Interviewer: A phenylalanine on a strand of our target, profilin from Actinomycetes, offers its aromatic ring to a 65-residue minibinder.

The target sequence is: MNDWQHYVDHDLIGSGKVNRAAIVGLDGGIVAASEGYTLSREEQLSLIEGFKDLARVQANGIRLAGRKFFVIQDDPSSIYAKKHADGATVVKTFRCIIVAEYDAPIQMTESVAIVESFADDLRKAGD

The starting binder is: DRLRQERIAKVQRLAVTLETNPELQKKGDELLAAYEAADPARRKEIVKERVAYIREVRANIPANQ

Modelled complex:
């Protein structure tokens, strides 16, 4: 039994290194999201299309819940972005996209490690 | 994996450099705004400017980290 809301609330938020998180289906749609965290449909679609055109994402940045982040590093499955002292990690798996923001004083390395480990676990399970 | 940990550590150094350098933050914000407003030809040029900007951010990483 996959409880996506449980994964968000416990594996991501519960780590203490992620302040807001969502899991987006590759066809669009919020599979689960932490309380109060809303990604618009346009933001969801931009992330999905963004993994198909990383050069545009690098130049344009990513917008999450109305906040624009500068992309500092990316690869075919991961986007790491900054907004002042806060940051975001976006990771695509086989079936979904994980979106996770952290606020200062959390460090990017701490948050990225949590999100990438979670993504690896999903991939091992076929997700 | 050791390679993933090294990649994450490198991105952390970039993140810290941006957090401690307001002029670099301002340049990054300006690049984002310029790209959003630009036509396709100007966007191609901004992509090149972003490459130079990331090189500048890396050059501002303290040597002894």
């Amino acid at each position: 039994m996959n409880d996506w809301q449980h994964y968000v609330d416990h594996d991501l938020i519960g780590s203490g290194k992620v302040n807001r998180a969502a899991i987006v289906g590759l066809d669009g749609g919020i599979v689960a999201a932490s309380e109060g965290y809303t990604l618009s449909r346009e933001e969801q679609l931009s992330l999905i299309e963004g993994f198909k055109d990383l050069a545009r994402v690098q130049a344009n940045g990513i917008r999450l819940a109305g906040r624009k982040f500068f992309v500092i590093q990316d690869d075919p499955s991961s986007i790491y972005a900054k907004k002042h002292a806060d940051g975001a990690t976006v990771v695509k798996t086989f079936r979904c996209i994980i979106v996770a923001e952290y606020d200062a004083p959390i460090q990017m390395t701490e948050s990225v490690a949590i999100v990438e480990s979670f993504a690896d676990d999903l991939r091992k399970a076929g997700d | 994996d050791r390679l993933r940990q090294e990649r994450i550590a490198k991105v952390q150094r970039l993140a810290v450099t941006l957090e401690t350098n307001p002029e670099l933050q301002k340049k990054g914000d300006e690049l984002l705004a310029a790209y959003e407003a630009a036509d396709p030809a100007r966007r191609k040029e901004i992509v090149k400017e972003r490459v130079a900007y990331i090189r500048e951010v890396r050059a501002n990483i303290p040597a002894n980290q």

How do they meet?

Designer: That ring is profilin's Phe70, surrounded by Leu32 from the binder's second helix and Tyr53 and Ile54 from its third. The first helix lies across target Ile72, Tyr80 and Met108, with salt bridges at either end. Every structure and outcome here is computed, and none has been confirmed by experiment.

Interviewer: Take that binder as the reference, meaning the best design so far. What do Gln12Leu, Glu19Gln, Arg50Glu and Tyr53His do?

Designer: Together they are predicted to impair binding. Leu12 cannot keep glutamine's hydrogen bonds, and neutral Gln19 loses the salt bridge to target Lys82. Position 50 trades hydrogen bonds to profilin's backbone for a bridge to its Lys68, while His53 only grazes its Phe70. No single loss can be blamed.

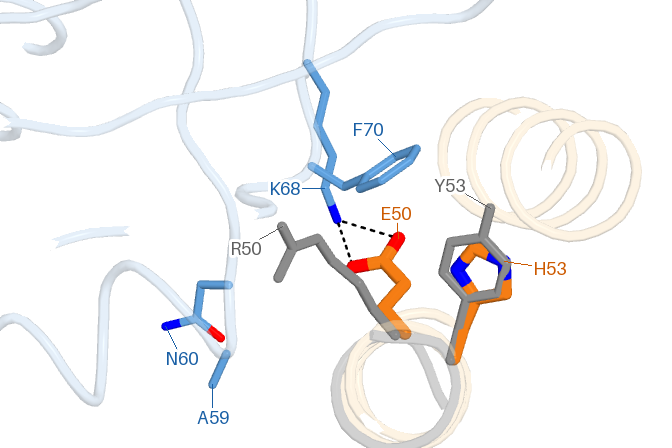
Arg50Glu and Tyr53His near target Lys68 and Phe70, with the old binder overlaid on the new pose (old side chains gray, new orange, target residues blue). Here and below, any dashes link polar atoms that lie close in one sampled model; the text counts only contacts that most of the models share.

Interviewer: What about Gln12Thr, Leu18Lys and Leu32Tyr?

Designer: This design is predicted to destabilize the complex greatly, and its placement is uncertain. Leu18 lies against target Lys82 in the reference, so a lysine there may be repelled.

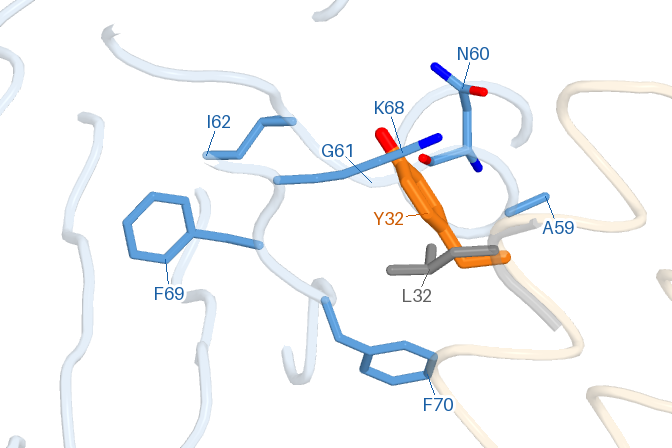
Leu32Tyr overlaid on the reference pose near target Lys68 and Phe70.

Interviewer: And Arg4Lys with Lys10Gln, in the first helix?

Designer: The pair is predicted to improve binding and enters the reference. Arg4 forms a salt bridge with target Asp120; Lys4 instead pairs with profilin's Asp75 and Glu116 and hydrogen-bonds to its Ser78 and Tyr80. Lysine's compact charged tip may suit that polar cluster, though Gln10, brushing target Gln73, could contribute.

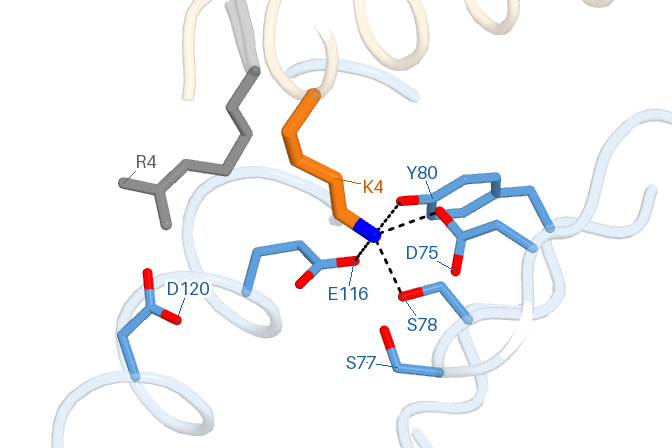
Arg4Lys among target Asp75, Ser78, Tyr80, Glu116 and Asp120.

Interviewer: How do Lys4Glu, Glu19Leu and Tyr35Glu fare?

Designer: They are predicted to be very harmful. No reliable pose emerges, but Glu4 would face an acidic patch, Leu19 cannot pair with target Lys82, and Glu35 removes a ring that rests on target Ala59 and Asn60.

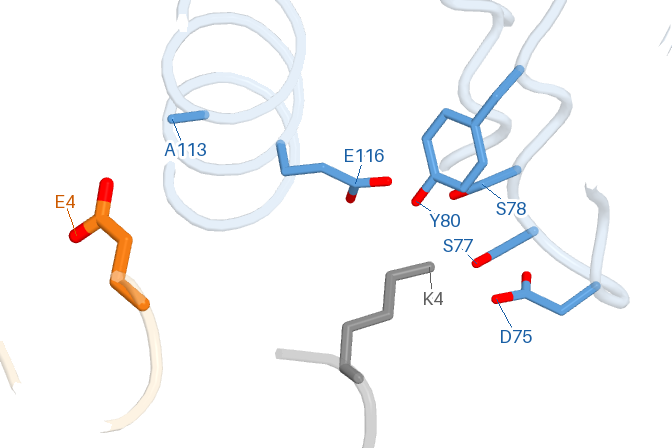
Lys4Glu overlaid on the reference pose near target Asp75 and Glu116.

Interviewer: What follows from Ile8Gly, Tyr35His and Ile54Glu?

Designer: Binding is predicted to be greatly impaired. His35 keeps tyrosine's neighbors, but Gly8 gives up packing against target Val112, and Glu54 leaves target Phe70. Lost nonpolar contact is a plausible cause, and glycine may also loosen the helix.

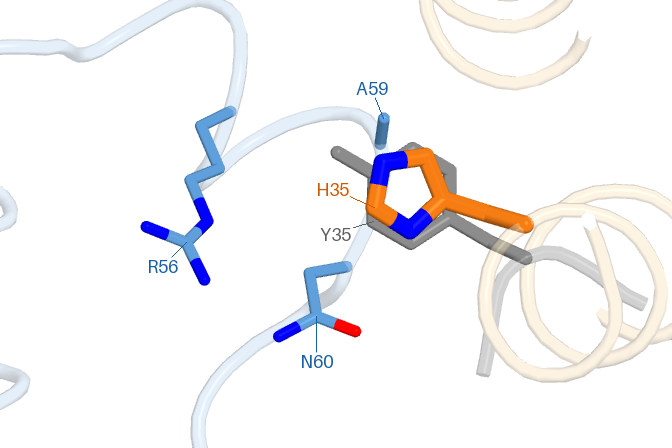
Tyr35His beside target Ala59 and Asn60.

Interviewer: And Gln12Gly alone?

Designer: It is predicted to stabilize the complex, so it is carried forward. Glutamine's hydrogen bond and packing at target Thr109 dwindle to a light touch, while binder Ile8 settles against that threonine and Lys4 shifts from target Asp75 to Asp120. The contacts offer no clear explanation, though less bulk may let the helix seat differently.

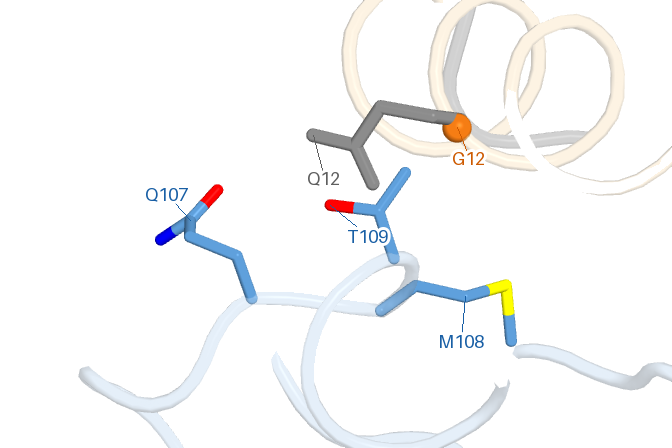
Gln12Gly beside target Gln107, Met108 and Thr109.

Interviewer: What of Val11Ile, Tyr35Phe and Arg50Met?

Designer: These are predicted to impair binding severely. Ile11 loses valine's contacts with target Ile72 and Met108, perhaps because the space is tight. Phe35 moves to target Lys68, and Met50 touches target Phe70 but cannot reproduce arginine's hydrogen bonds to profilin's backbone.

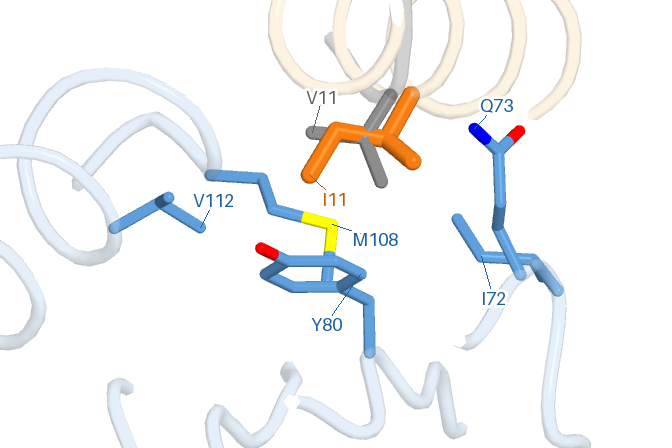
Val11Ile among target Ile72, Gln73, Tyr80 and Met108.

Interviewer: Suppose the substitutions are Val16Leu, Glu19Phe and Glu36Tyr.

Designer: The complex is predicted to be strongly destabilized, with no dependable pose. In the reference, Glu19 pairs with target Lys82, and Glu36 with target Arg63 and Lys68. Uncharged rings cannot replace those salt bridges, which may account for the result.

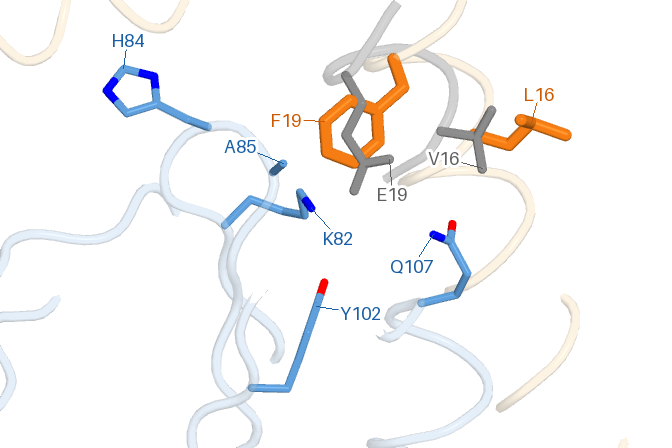
Glu19Phe and Val16Leu near target Lys82 and Gln107.

Interviewer: How about Glu19Asp, Leu32Asn and Ile54Met?

Designer: They are predicted to be helpful, and this design becomes the reference. The shorter Asp19 keeps the bridge to target Lys82, Asn32 stays against target Phe70, and flexible Met54 reaches target Ile72 as well as Phe70. Binder Lys4 also returns to target Asp75. Broader nonpolar coverage may help, but the three effects cannot be separated.

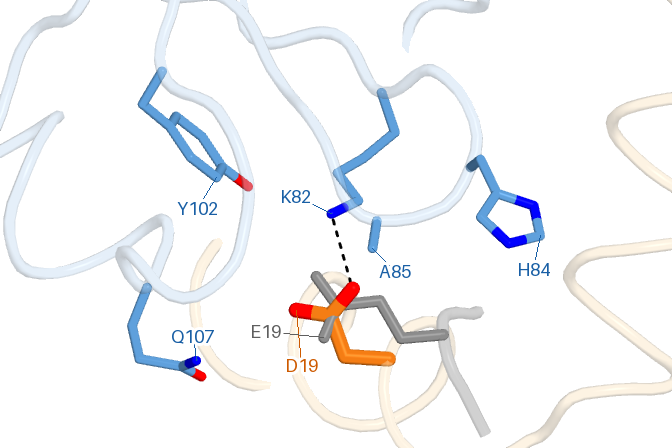
Glu19Asp near target Lys82, His84 and Ala85.

Interviewer: What happens with Arg50Tyr and Asn60Leu in the binder's third helix?

Designer: That pair is predicted to be very harmful. Tyr50 lies against target Gln58, Ala59 and Phe70, but gives up arginine's hydrogen bond to the backbone of that alanine. Binder position 60 has no lasting contact before or after, and Lys4 loses its bond to target Tyr80. The contacts leave the size of the drop unexplained.

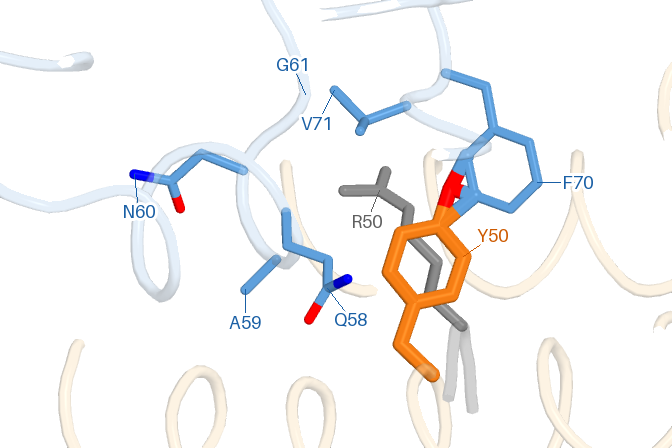
Arg50Tyr near target Gln58, Ala59 and Phe70.

Interviewer: And Val11Gln, Leu18Glu and Gln25Leu?

Designer: They are predicted to impair binding greatly, leaving the pose unresolved. Val11 and Leu18 cover target residues including Tyr80, Met108 and Phe70, where polar replacements would probably be costly to bury. Leu25 also cannot make glutamine's hydrogen bond to target His84.

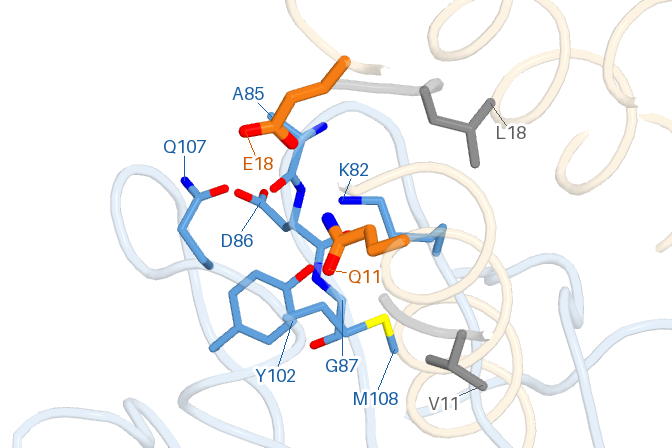
Val11Gln and Leu18Glu overlaid on the reference pose near target Lys82 and Met108.

Interviewer: What does Tyr53His do by itself?

Designer: It is predicted to be harmless but brings no clear gain, so the reference stands. Histidine still rests against target Phe70, suggesting that a smaller ring suffices here.

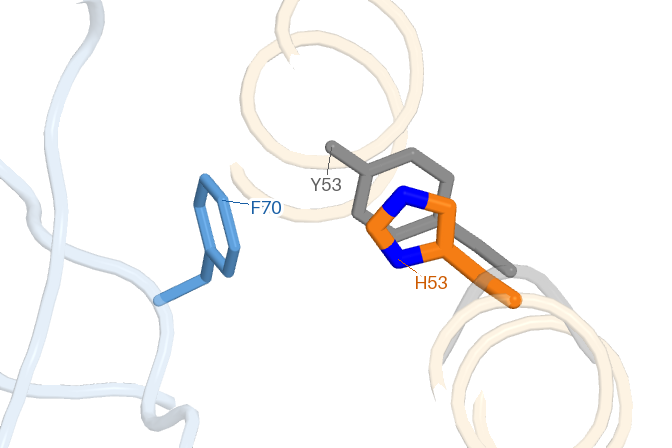
Tyr53His beside target Phe70.

Interviewer: Consider Lys4Ala, Leu14Asn and Arg50Lys.

Designer: This combination is predicted to destabilize the complex severely. Ala4 loses lysine's whole network of salt bridges and hydrogen bonds, and Asn14 exchanges packing against target Ile72 for a hydrogen bond to target Gln73. Lys50 preserves the bond to profilin's Ala59 backbone, making the other two likelier causes.

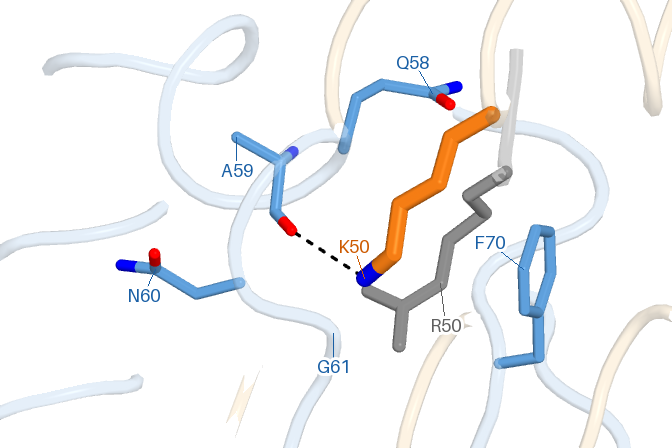
Arg50Lys near target Ala59 and Phe70.

Interviewer: And Ile46Val?

Designer: Binding is predicted to be essentially unchanged, and the reference keeps isoleucine. Neither side chain makes a persistent target contact from this third-helix position, so one methyl group probably matters little.

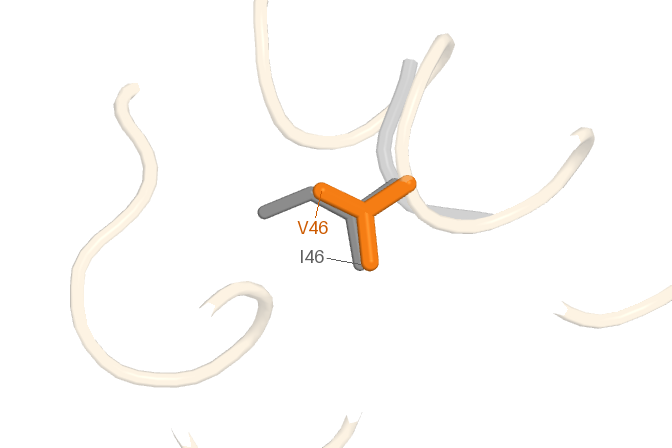
Ile46Val, with no target residue near enough to be drawn.

Interviewer: What comes of Leu18Ser with Asp19Asn?

Designer: They are predicted to impair binding sharply. Small, polar Ser18 leaves target Phe70 and only skims target Lys82. Asn19 still hydrogen-bonds to that lysine, but without aspartate's charge. Both nonpolar cover and charge attraction seem to suffer.

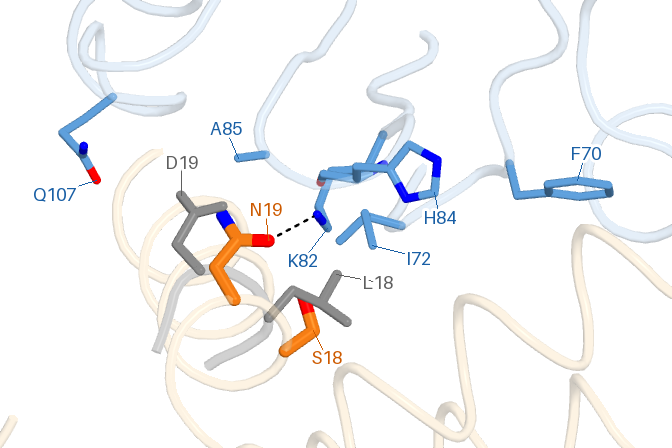
Asp19Asn and Leu18Ser near target Phe70, Ile72 and Lys82.

Interviewer: How do Arg7Leu, Ile8Gln and Leu18Phe compare?

Designer: They are predicted to be highly harmful. Phe18 keeps leucine's partners and adds target His84, but Leu7 loses the salt bridge to target Asp75, and Gln8 no longer leans on target Glu116. Those losses may outweigh the added contact, or the ring itself may fit poorly.

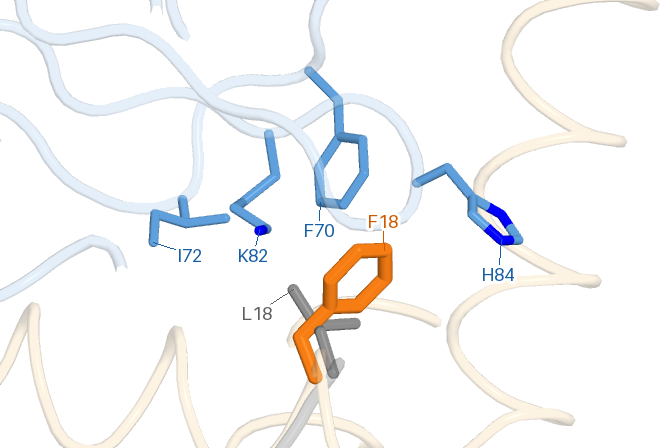
Leu18Phe among target Phe70, Ile72, Lys82 and His84.

Interviewer: And Asp19Tyr on its own?

Designer: This substitution is predicted to destabilize the complex greatly. Tyrosine rests against target Ala85, and the bridge to target Lys82 disappears. Binder Lys4 also changes partners, but with only one substitution, this is the clearest evidence that position 19 favors an acid.

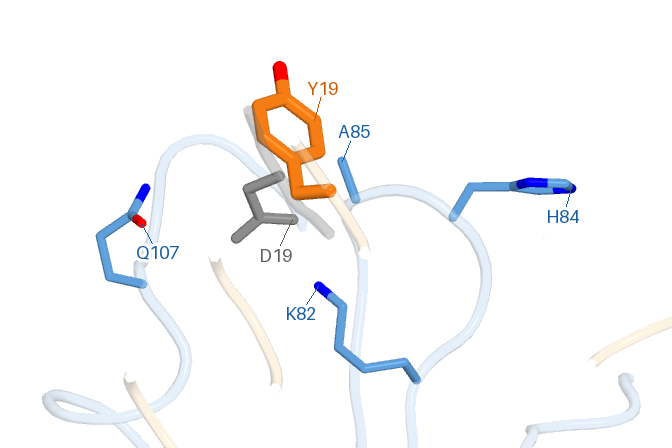
Asp19Tyr near target Lys82 and Ala85.

Interviewer: What about Lys4Tyr, Tyr35Asn and Arg58Glu?

Designer: They are predicted to impair binding. Tyr4 makes only glancing contacts where lysine has salt bridges, and the shorter Asn35 loses tyrosine's hydrogen bond and packing at target Asn60. Binder position 58 has no stable contact either way, so the first two seem more responsible.

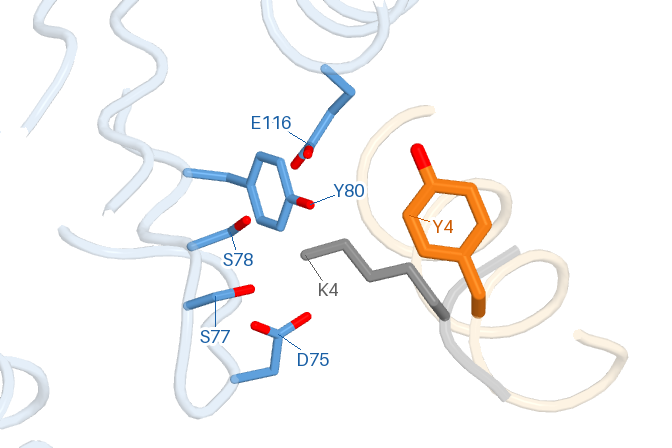
Lys4Tyr near target Asp75, Tyr80 and Glu116.

Interviewer: And Arg50Tyr, Tyr53His, Asn60Leu and Ile61Val together?

Designer: They are predicted to improve binding, and all four join the reference. Tyr50 trades the backbone bond at target Ala59 for packing against target Phe70, which His53 no longer contacts. Binder positions 60 and 61 still make no regular contact.

Arg50Tyr with Asn60Leu is predicted to be very harmful without the other two, and Tyr53His alone neutral, so context matters. Perhaps the smaller His53 makes room for Tyr50, although Val61, in a loop, could also contribute.

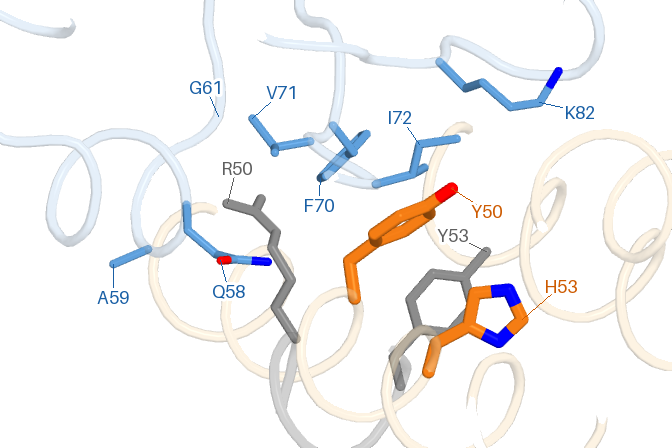
Arg50Tyr and Tyr53His near target Ala59, Phe70 and Ile72.

Interviewer: Which design is best overall?

Designer: That last one, which is predicted to bind far better than the starting binder.

Its sequence is: DRLKQERIAQVGRLAVTLDTNPELQKKGDELNAAYEAADPARRKEIVKEYVAHMREVRALVPANQ

It carries Arg4Lys, Lys10Gln, Gln12Gly, Glu19Asp, Leu32Asn, Arg50Tyr, Tyr53His, Ile54Met, Asn60Leu and Ile61Val.

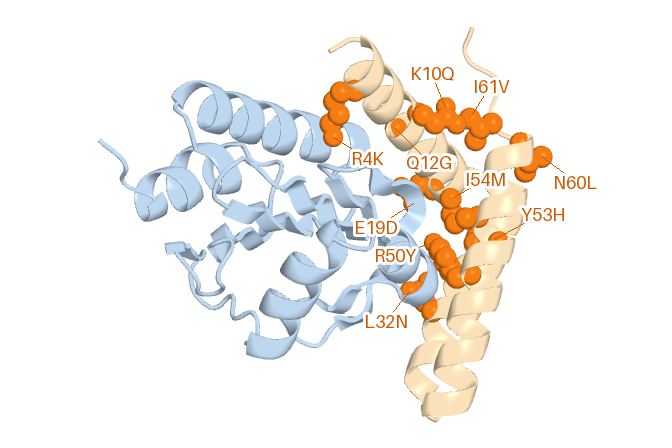
The final complex, with the target pale blue, the binder pale orange and side chains that differ from the start as orange spheres.

Interviewer: So what does this profilin want from a binder?

Designer: The predictions favor a first helix with a charged anchor at each end: Lys4 for target Asp75 and Glu116, and an acid at 19 for target Lys82. Between them, they favor Arg7 beside target Asp75, glycine at 12, and nonpolar Ile8, Val11, Ala15 and Leu18 along the surface around target Ile72, Tyr80 and Met108.

On the other helices, the preferred arrangement surrounds target Phe70 with Asn32, Tyr35 and Tyr50, and sets Met54 against target Ile72. Tyr50 is favored only in the design that also has His53 and Val61, so those residues are best judged together.

The predictions disfavor removing either anchor's charge or making the nonpolar face polar, though most of that evidence comes from combined substitutions. They also argue against giving up a salt bridge simply to add an aromatic ring.